# Designing a minibinder against a barstar domain protein

The target is a barstar (barnase inhibitor) domain-containing protein from Betaproteobacteria.

Target sequence: MSSTDLKNILSSDLPRGIYWLNSHASVTDLSKLARLKGMAFFHLEGQKIEGKEQFLNHASIAMKFPSHFGKNWDAFYDCITDMGWVSADGYCIYFDHTDAFAEHHESELETVIELFEDAIDFWKREGQSMLVLFSGAHKPEGMKSI

Starting minibinder sequence: NKLKEKAKKQIRQYLYRQLYKILRNIKKIAREIAKIIGGEEGKEFVERVKKFLEEIKEIIKKEIPKAL

Predicted starting complex, target first:
């Protein structure tokens, strides 16, 4: 069911939003689907992320942020609303295995979610797709699942 | 010309980014105040601030393209 819902989202003209994946999806399969739509695909490996510093470090590598990246939330937001080093028709970010981050630093994970929500809204006005997918054992309240 | 339109796009995107950062910081302050208030009253305060900031956001976002 969630695979069908994900394909429906990716089939739209401008795939966008934040969704929790109820079932596990292969990172390879997700990457392939995103790239067929002309979207760049970025995998944030949640098993390696327990807090803000690890998140910013991993995200900077995975999303190829400029080398002068300041490693703070404002700098992160600047990067995800710039993306000028990425040549693509949209951006798909998959943040899997969020349990350690949620358990140890729940408020920082909520900050990440808010930053991506703001970025998605920013890109909507610019006519660009940003799709952010999460997975883990404990879905945050209010997040739409697929 | 194309250079002038590219500059307008860069200015618009910069202003949008600054707007979102300001609104996010105001929400952070509201949440700190809500911790002091506590309970349902604190939660209701945060929701009022969020609703007000959303209205401000939409007003400013509509005007930026008109100004450029």
């Amino acid at each position: 069911m969630s695979s069908t819902d994900l394909k429906n989202i990716l089939s739209s003209d401008l795939p966008r939003g934040i969704y929790w994946l109820n079932s596990h999806a292969s990172v390879t399969d997700l990457s392939k689907l995103a790239r067929l739509k002309g979207m760049a695909f970025f995998h944030l490996e949640g098993q390696k992320i327990e807090g803000k510093e690890q998140f910013l470090n991993h995200a900077s590598i995975a999303m190829k942020f400029p080398s002068h990246f300041g490693k703070n939330w404002d700098a992160f937001y600047d990067c995800i609303t710039d993306m000028g080093w990425v040549s693509a028709d949209g951006y798909c970010i998959y943040f899997d295995h969020t349990d350690a981050f949620a358990e140890h630093h729940e408020s920082e994970l909520e900050t990440v979610i808010e930053l991506f929500e703001d970025a998605i809204d920013f890109w909507k006005r610019e006519g660009q797709s940003m799709l952010v997918l999460f997975s883990g054992a404990h879905k945050p309240e209010g997040m739409k699942s697929i | 010309n194309k250079l002038k339109e590219k500059a307008k796009k860069q200015i618009r995107q910069y202003l949008y980014r600054q707007l979102y950062k300001i609104l996010r910081n105001i929400k952070k302050i509201a949440r700190e105040i809500a911790k002091i208030i506590g309970g349902e009253e604190g939660k209701e305060f945060v929701e009022r601030v969020k609703k007000f900031l959303e209205e401000i956001k939409e007003i400013i976002k509509k005007e930026i393209p008109k100004a450029l």

Every structure and outcome here comes from computational prediction, with no measured affinities behind it.

## Binder helix 1 and the target's acidic residues

Q: The starting design is the first reference. In its helix 1, Arg12 forms a salt bridge with target Glu126, and Arg31 with target Glu114. Binder Arg24 bridges to target Asp118 and lies against Tyr77, Glu114 and Leu115. How do p.Arg12Glu, p.Arg24Lys and p.Arg31Phe together alter the predicted interaction?

A: It is greatly diminished, and no reliable complex emerges. Reversing one positive charge and removing another probably suits these acidic partners poorly, but no single change can be blamed.

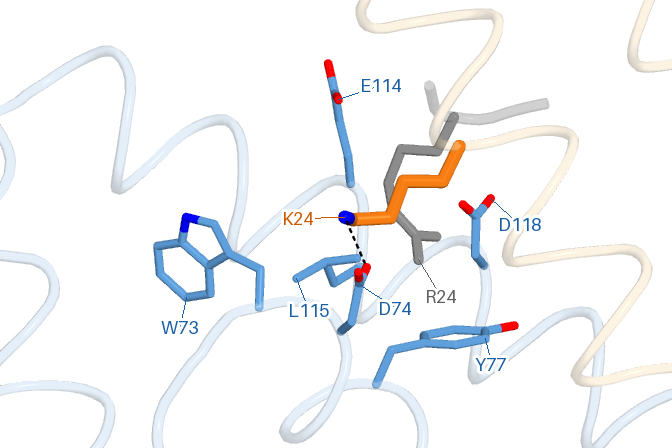
The p.Arg24Lys change near target Tyr77, Glu114, Leu115 and Asp118, with the old side chain gray, the new one orange and target residues blue. Dashes in these pictures mark polar contacts in a single prediction; the discussion ignores those that don't recur across predictions.

Q: Binder Glu44, in helix 2, has no lasting contact with the target. In which direction does p.Glu44Lys push predicted binding?

A: Nowhere; it stays about level, and the reference stands. The lysine also finds no partner, which probably explains why this charge reversal is tolerated.

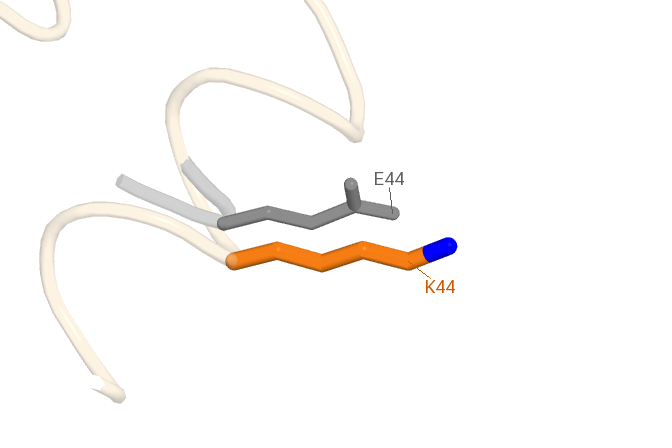
The p.Glu44Lys change, with no target residue near enough to show.

Q: Binder Gln13 rests on target Phe122 and Glu126, hydrogen-bonding to the latter. Binder Lys21 touches target Tyr77 and pairs with Asp78. Is predicted binding preserved with p.Gln13His and p.Lys21Glu?

A: No, it is sharply reduced, and the binder's placement becomes uncertain. Glutamate facing target Asp78 would turn attraction into repulsion, although the histidine may also contribute.

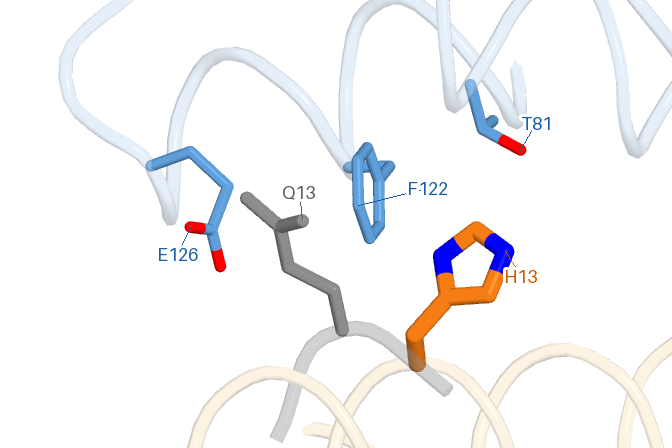
The p.Gln13His change beside target Thr81, Phe122 and Glu126.

Q: Binder Gln13 meets target Phe122 and Glu126, and binder Arg24 pairs with target Asp118. In helix 2, Glu58 bridges to target Arg125 while lying near the like-charged Asp121. What do p.Gln13Val, p.Arg24Glu and p.Glu58Trp do to the modelled interaction?

A: They weaken it severely, leaving no dependable arrangement. An acid beside target Glu114 and Asp118 is a plausible cause, but tryptophan also forfeits a salt bridge, and the effects cannot be separated.

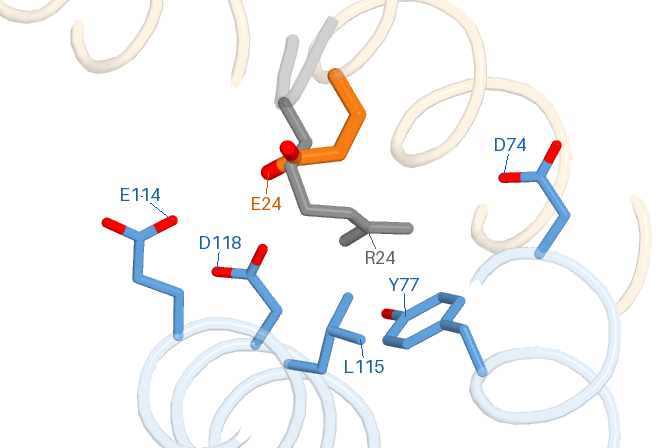
The p.Arg24Glu change among target Tyr77, Glu114, Leu115 and Asp118.

Q: Binder Arg12 and Gln13 both engage target Glu126, while Lys57 in binder helix 2 pairs with target Asp121. Which way do p.Arg12Lys, p.Gln13Ile and p.Lys57Arg move predicted binding?

A: Steeply downward, with no convincing complex. Every charge is retained, so side-chain shape may matter: lysine and arginine differ in reach, and isoleucine branches close to the backbone. The culprit is unresolved.

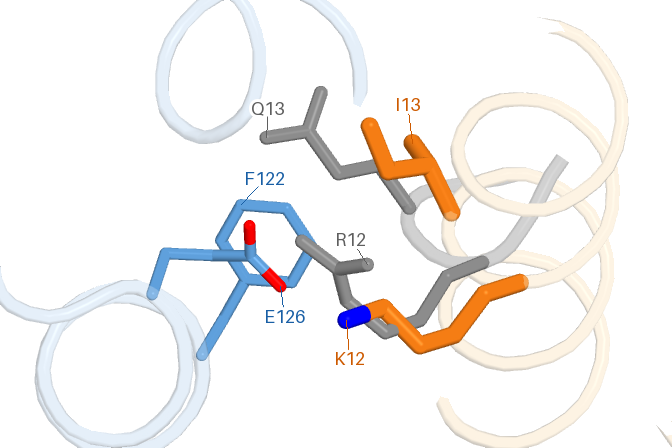
The p.Gln13Ile and p.Arg12Lys changes near target Phe122 and Glu126.

Q: Binder Arg17 lies across target Tyr77, Thr81 and Phe122 and hydrogen-bonds to the Thr81 backbone. Binder Lys21 and Lys27 pair with target Asp78 and Glu114, respectively. Does predicted binding survive p.Arg17Phe, p.Lys21Tyr and p.Lys27His?

A: No, it drops heavily, and the binder has no well-defined position. Replacing these flexible, positive side chains with rings probably costs much of the attraction to this acidic surface.

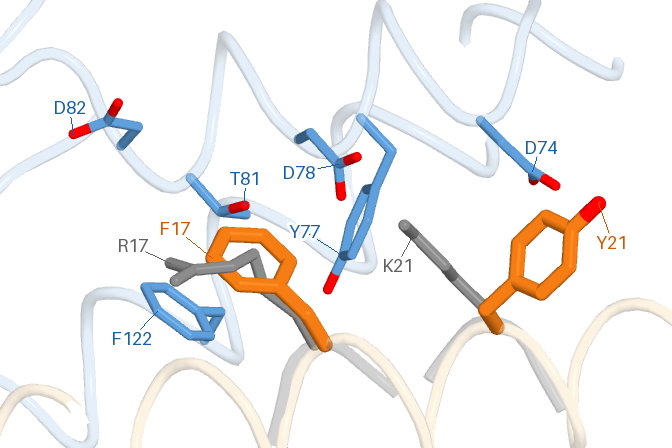
The p.Arg17Phe and p.Lys21Tyr changes, overlaid on the reference pose, near target Tyr77, Asp78, Thr81 and Phe122.

Q: Binder Tyr16 sits against target Phe122 and Arg125, while binder Lys21 and Lys27 bridge to target Asp78 and Glu114. How do p.Tyr16Ser, p.Lys21Thr and p.Lys27Tyr affect the computed interaction?

A: It is much diminished, and no trustworthy complex forms. Serine is presumably too small to replace the ring, and neither of the other new residues is charged. Any of these losses could matter.

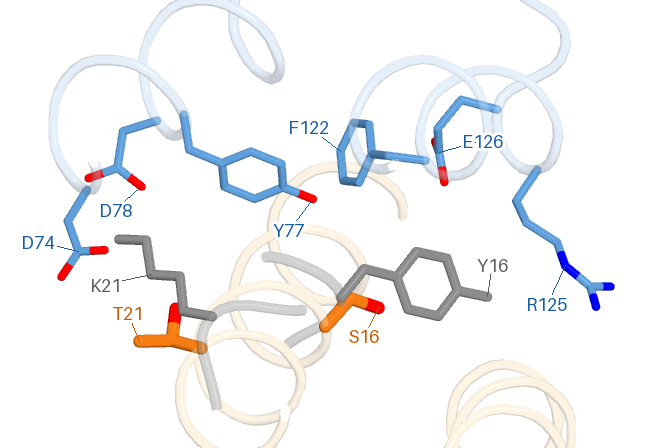
The p.Tyr16Ser and p.Lys21Thr changes, overlaid on the reference pose, near target Tyr77, Asp78, Phe122 and Arg125.

## Target Glu114, Tyr77 and positions off the contact face

Q: Binder Lys27 touches the target only through its salt bridge to Glu114. In which direction does p.Lys27Glu alone push predicted binding?

A: Far downward; the binder can no longer be placed with confidence. The likely reason is that a favorable charge pair gives way to acids facing each other.

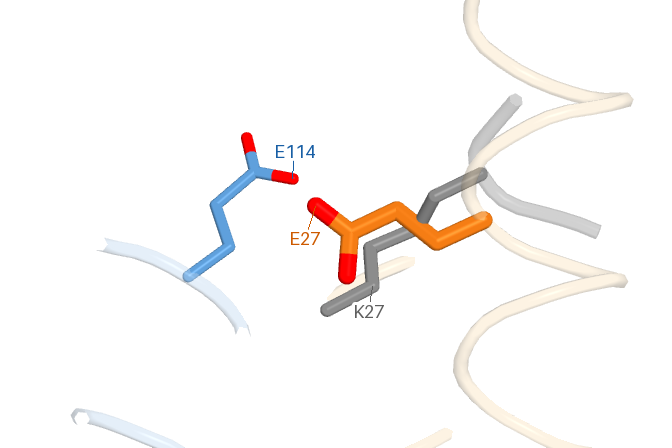
The p.Lys27Glu change opposite target Glu114.

Q: Binder Tyr20 contacts target Tyr77, Asp118, Asp121 and Phe122, with a hydrogen bond to Asp121. Binder Arg31 pairs with target Glu114, and Pro65 in helix 2 has no regular partner. Is predicted binding preserved with p.Tyr20Ala, p.Arg31Lys and p.Pro65Asp?

A: Yes, essentially, and the reference is kept. Binder Ala20 reaches only target Tyr77, Lys31 maintains the salt bridge, and Asp65 stays clear. Binder Arg24 stops packing against target Tyr77 and Glu114. The tyrosine thus seems dispensable in this combination, although the contacts do not explain why its loss costs so little.

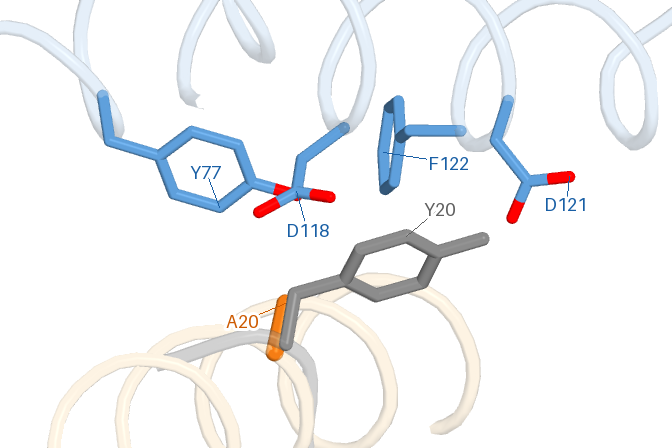
The p.Tyr20Ala change facing target Tyr77, Asp118, Asp121 and Phe122.

Q: Neither Ile22 in binder helix 1 nor Ile60 in helix 2 touches the target consistently. How do p.Ile22Ala and p.Ile60Val alter the predicted interaction?

A: It is enhanced, and this candidate becomes the reference, carrying both changes forward. Neither new residue engages the target, so contacts offer no explanation. Smaller side chains might let the binder's helices settle differently.

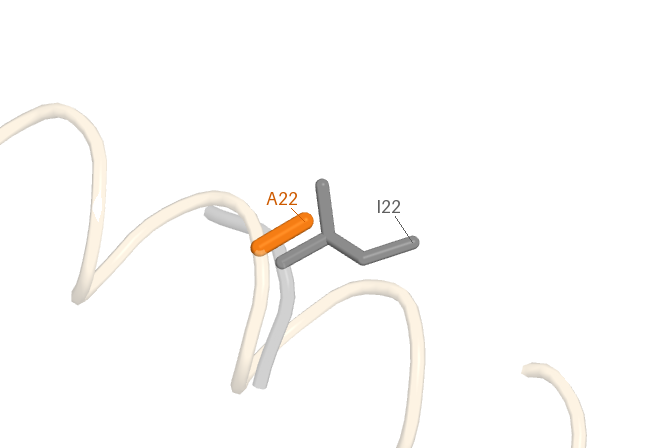
The p.Ile22Ala change, with no target residue in drawing range.

Q: Binder Lys6 and Asn25 in helix 1, and Glu41 in helix 2, all lack stable target contacts. Which way do p.Lys6Glu, p.Asn25Ala and p.Glu41Lys move predicted binding?

A: It stays roughly put, so the changes are not adopted. The replacements also remain off the interface, and the opposing charge swaps leave the binder's net charge unchanged.

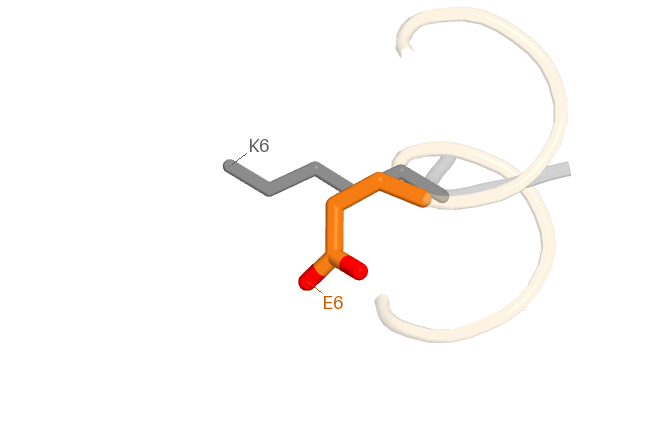
The p.Lys6Glu change, shown without target residues because none is nearby.

Q: Binder Lys27 still pairs with target Glu114. Is predicted binding preserved with p.Lys27His by itself?

A: No, it is greatly reduced, with no credible docking arrangement. Histidine is shorter and mostly uncharged at neutral pH. Together with the glutamate result, this suggests that position 27 needs a long, positive side chain, and that merely avoiding repulsion is insufficient.

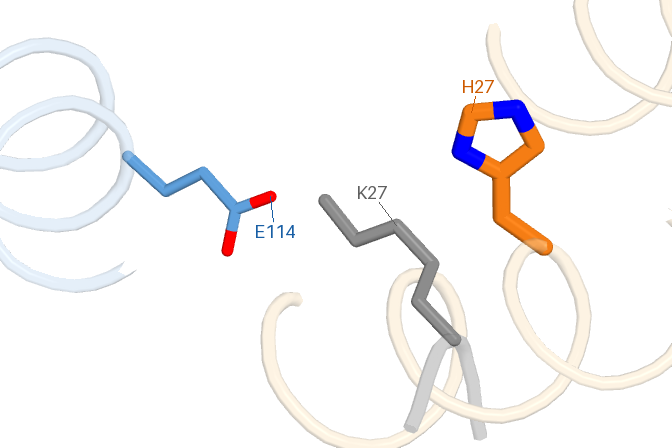
The p.Lys27His change near target Glu114.

Q: Binder Arg48, in helix 2, makes no persistent target contact. What does p.Arg48Lys do to the modelled interaction?

A: It leaves it practically unaltered, and the reference stays. Lysine keeps the charge and likewise sits apart from the target. Binder Arg17 loses a hydrogen bond to target Thr81, at little apparent cost.

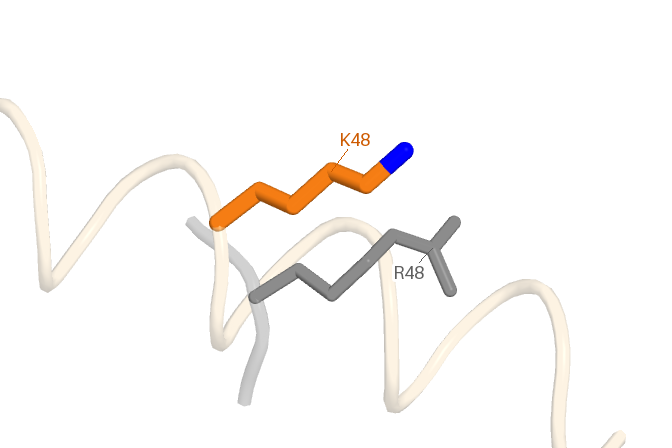
The p.Arg48Lys change, with no target residue close enough to appear.

## The target surface from Asp118 to Glu126

Q: Binder Gln13 lies against target Phe122 and Glu126 and donates a hydrogen bond to Glu126. In which direction does p.Gln13Leu push predicted binding?

A: Neither way appreciably, so glutamine is retained. Leucine touches the same target residues without the hydrogen bond, while binder Tyr16 loses contact with target Arg125. Filling this space may matter more than the bond. Histidine, valine and isoleucine appeared here only alongside other changes, so their individual effects remain unknown.

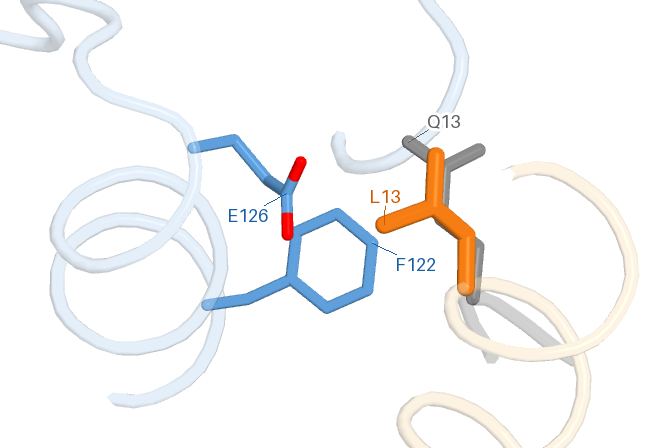
The p.Gln13Leu change against target Phe122 and Glu126.

Q: Binder Arg24 extends along target Tyr77, Glu114 and Leu115 and forms a salt bridge with Asp118. Does predicted binding hold up with p.Arg24Tyr?

A: No, it falls drastically, and the complex is no longer well defined. A rigid, neutral ring probably cannot replace arginine's combination of flexible packing and positive charge. The candidate carrying lysine here also fared badly, so charge alone may not suffice, though that candidate had other changes.

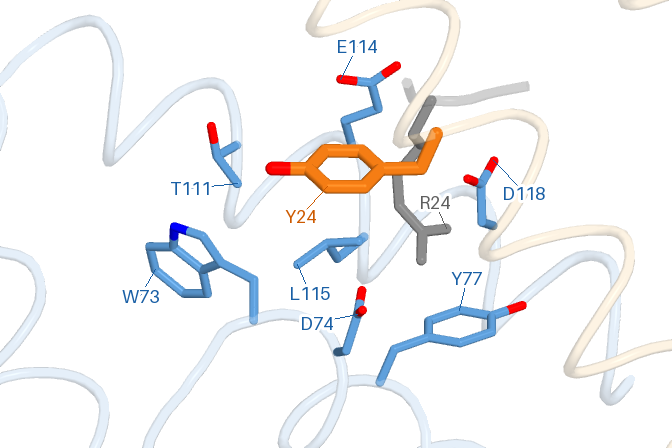
The p.Arg24Tyr change surrounded by target Tyr77, Glu114, Leu115 and Asp118.

Q: Binder Lys61, in helix 2, bridges to target Asp121 but also lies against the positively charged target Arg125. How does p.Lys61Val alter the predicted interaction?

A: It is greatly enhanced, and this candidate is the new reference. Valine gives up the salt bridge but still packs against target Arg125. That arginine gains a hydrogen bond from binder Tyr20, loses contact with Tyr16 and now lies near the like-charged Lys57. Relieving the direct repulsion at position 61 plausibly outweighs the lost bridge, especially as binder Lys57 already pairs with target Asp121.

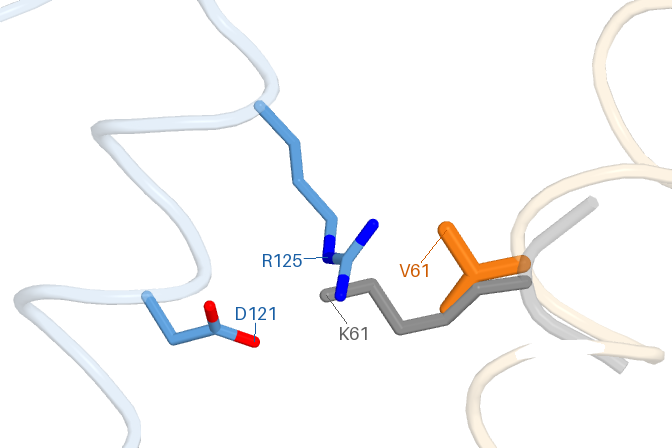
The p.Lys61Val change beside target Asp121 and Arg125.

Q: Binder Gln10, in helix 1, has no consistent target partner. Which way does p.Gln10Lys move predicted binding?

A: It hardly moves, and the reference is unchanged. The lysine makes no stable contact either, suggesting that extra positive charge does little without an acid to pair with.

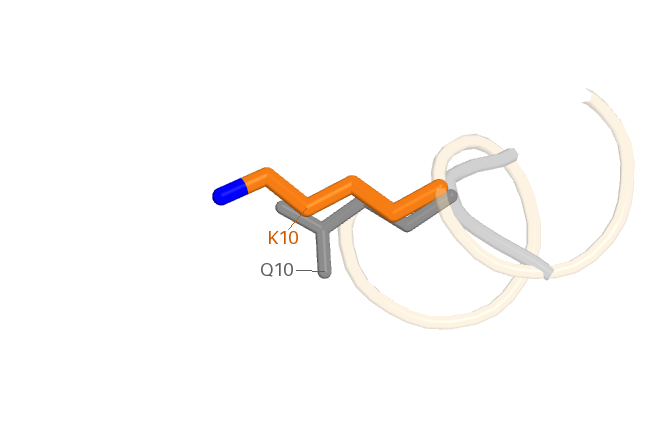
The p.Gln10Lys change, with no neighboring target residue to draw.

Q: Binder Gln13 meets target Phe122 and Glu126. Binder Tyr20 packs among target Tyr77, Asp118, Asp121 and Phe122, hydrogen-bonding to Asp121 and Arg125, and binder Glu58 pairs with that arginine. Is predicted binding preserved with p.Gln13Leu, p.Tyr20Trp and p.Glu58Asp?

A: No, it is much reduced. Binder Leu13 keeps its packing and Asp58 its salt bridge, while Trp20 hydrogen-bonds to target Asp121 but only packs against Arg125. Binder Arg17 and Arg24 lose their packing on target Tyr77, and Arg24 also on Glu114. New salt bridges join binder Arg24 to target Asp74 and binder Lys27 to target Asp118, while binder Glu54 approaches the like-charged target Asp121.

Leucine alone was tolerated earlier, so suspicion falls on the bulky tryptophan, which may displace helix 1, or the shorter aspartate. Neither is tested alone.

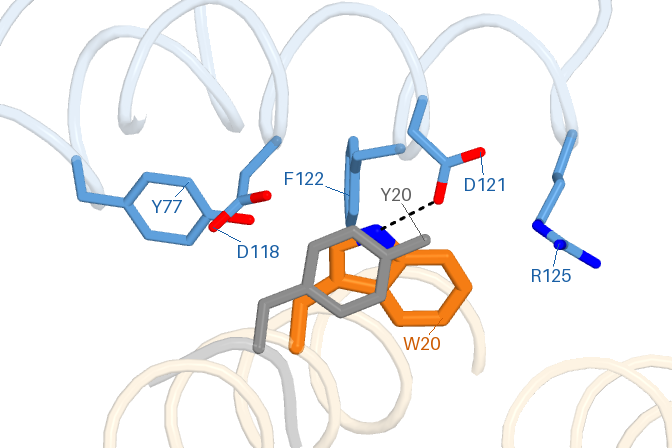
The p.Tyr20Trp change among target Tyr77, Asp118, Asp121, Phe122 and Arg125.

Q: Binder Asn25 in helix 1, and Glu44 and Pro65 in helix 2, have no enduring target contacts. How do p.Asn25Ala, p.Glu44Lys and p.Pro65Asn alter the predicted interaction?

A: It is enhanced, and this candidate becomes the reference. The new residues stay off the target, but binder Tyr16 regains its contact with target Arg125. Adding alanine and removing proline may steady the helices. No single change earns the credit: p.Glu44Lys alone and p.Asn25Ala in another combination made little difference earlier.

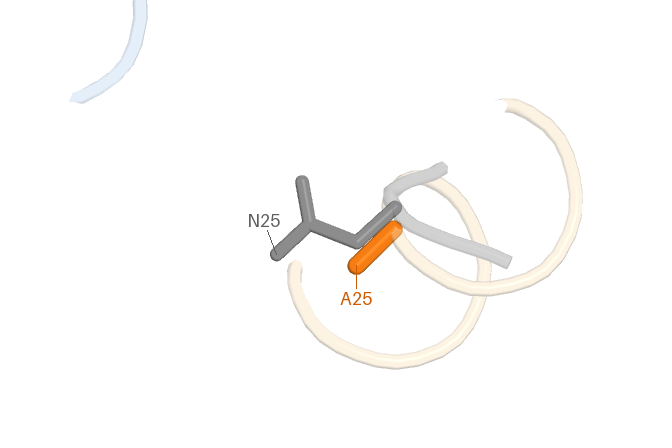
The p.Asn25Ala change, with no target residue near enough to include.

## What this target wants from a binder

That last candidate is the best overall, with a confidently modelled interface and far better predicted binding than the starting design. It carries p.Ile22Ala, p.Asn25Ala, p.Glu44Lys, p.Ile60Val, p.Lys61Val and p.Pro65Asn.

Final minibinder sequence: NKLKEKAKKQIRQYLYRQLYKALRAIKKIAREIAKIIGGEEGKKFVERVKKFLEEIKEIVVKEINKAL

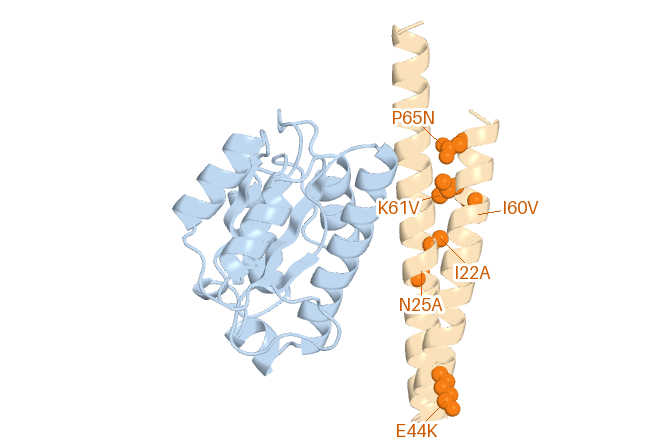
The whole final complex, with the target pale blue, the binder pale orange and side chains that differ from the start as orange spheres.

The predictions favor long, positive side chains along binder helix 1, matched to the target's acids. Single changes make the strongest case for binder Arg24 at target Asp118 and binder Lys27 at target Glu114. Binder Arg12, Lys21 and Arg31 pair with target Glu126, Asp78 and Glu114, respectively, and Arg17 hydrogen-bonds to target Thr81, although these positions were only changed in groups.

Around target Tyr77 and Phe122, the models favor retaining the packing from binder Tyr16, Arg17 and Tyr20. Position 13 accepts glutamine or leucine. Position 20 tolerates alanine in one combination, whereas tryptophan is suspect.

On helix 2, the predictions favor Lys57 opposite target Asp121, Glu58 opposite target Arg125, and a small, nonpolar valine at position 61 against that arginine. They disfavor lysine at 61, glutamate or histidine at 27, tyrosine at 24, and combinations that strip positive charge from the contact face of helix 1. Changes away from the target are often neutral, but some combinations improve predicted binding and are worth exploring.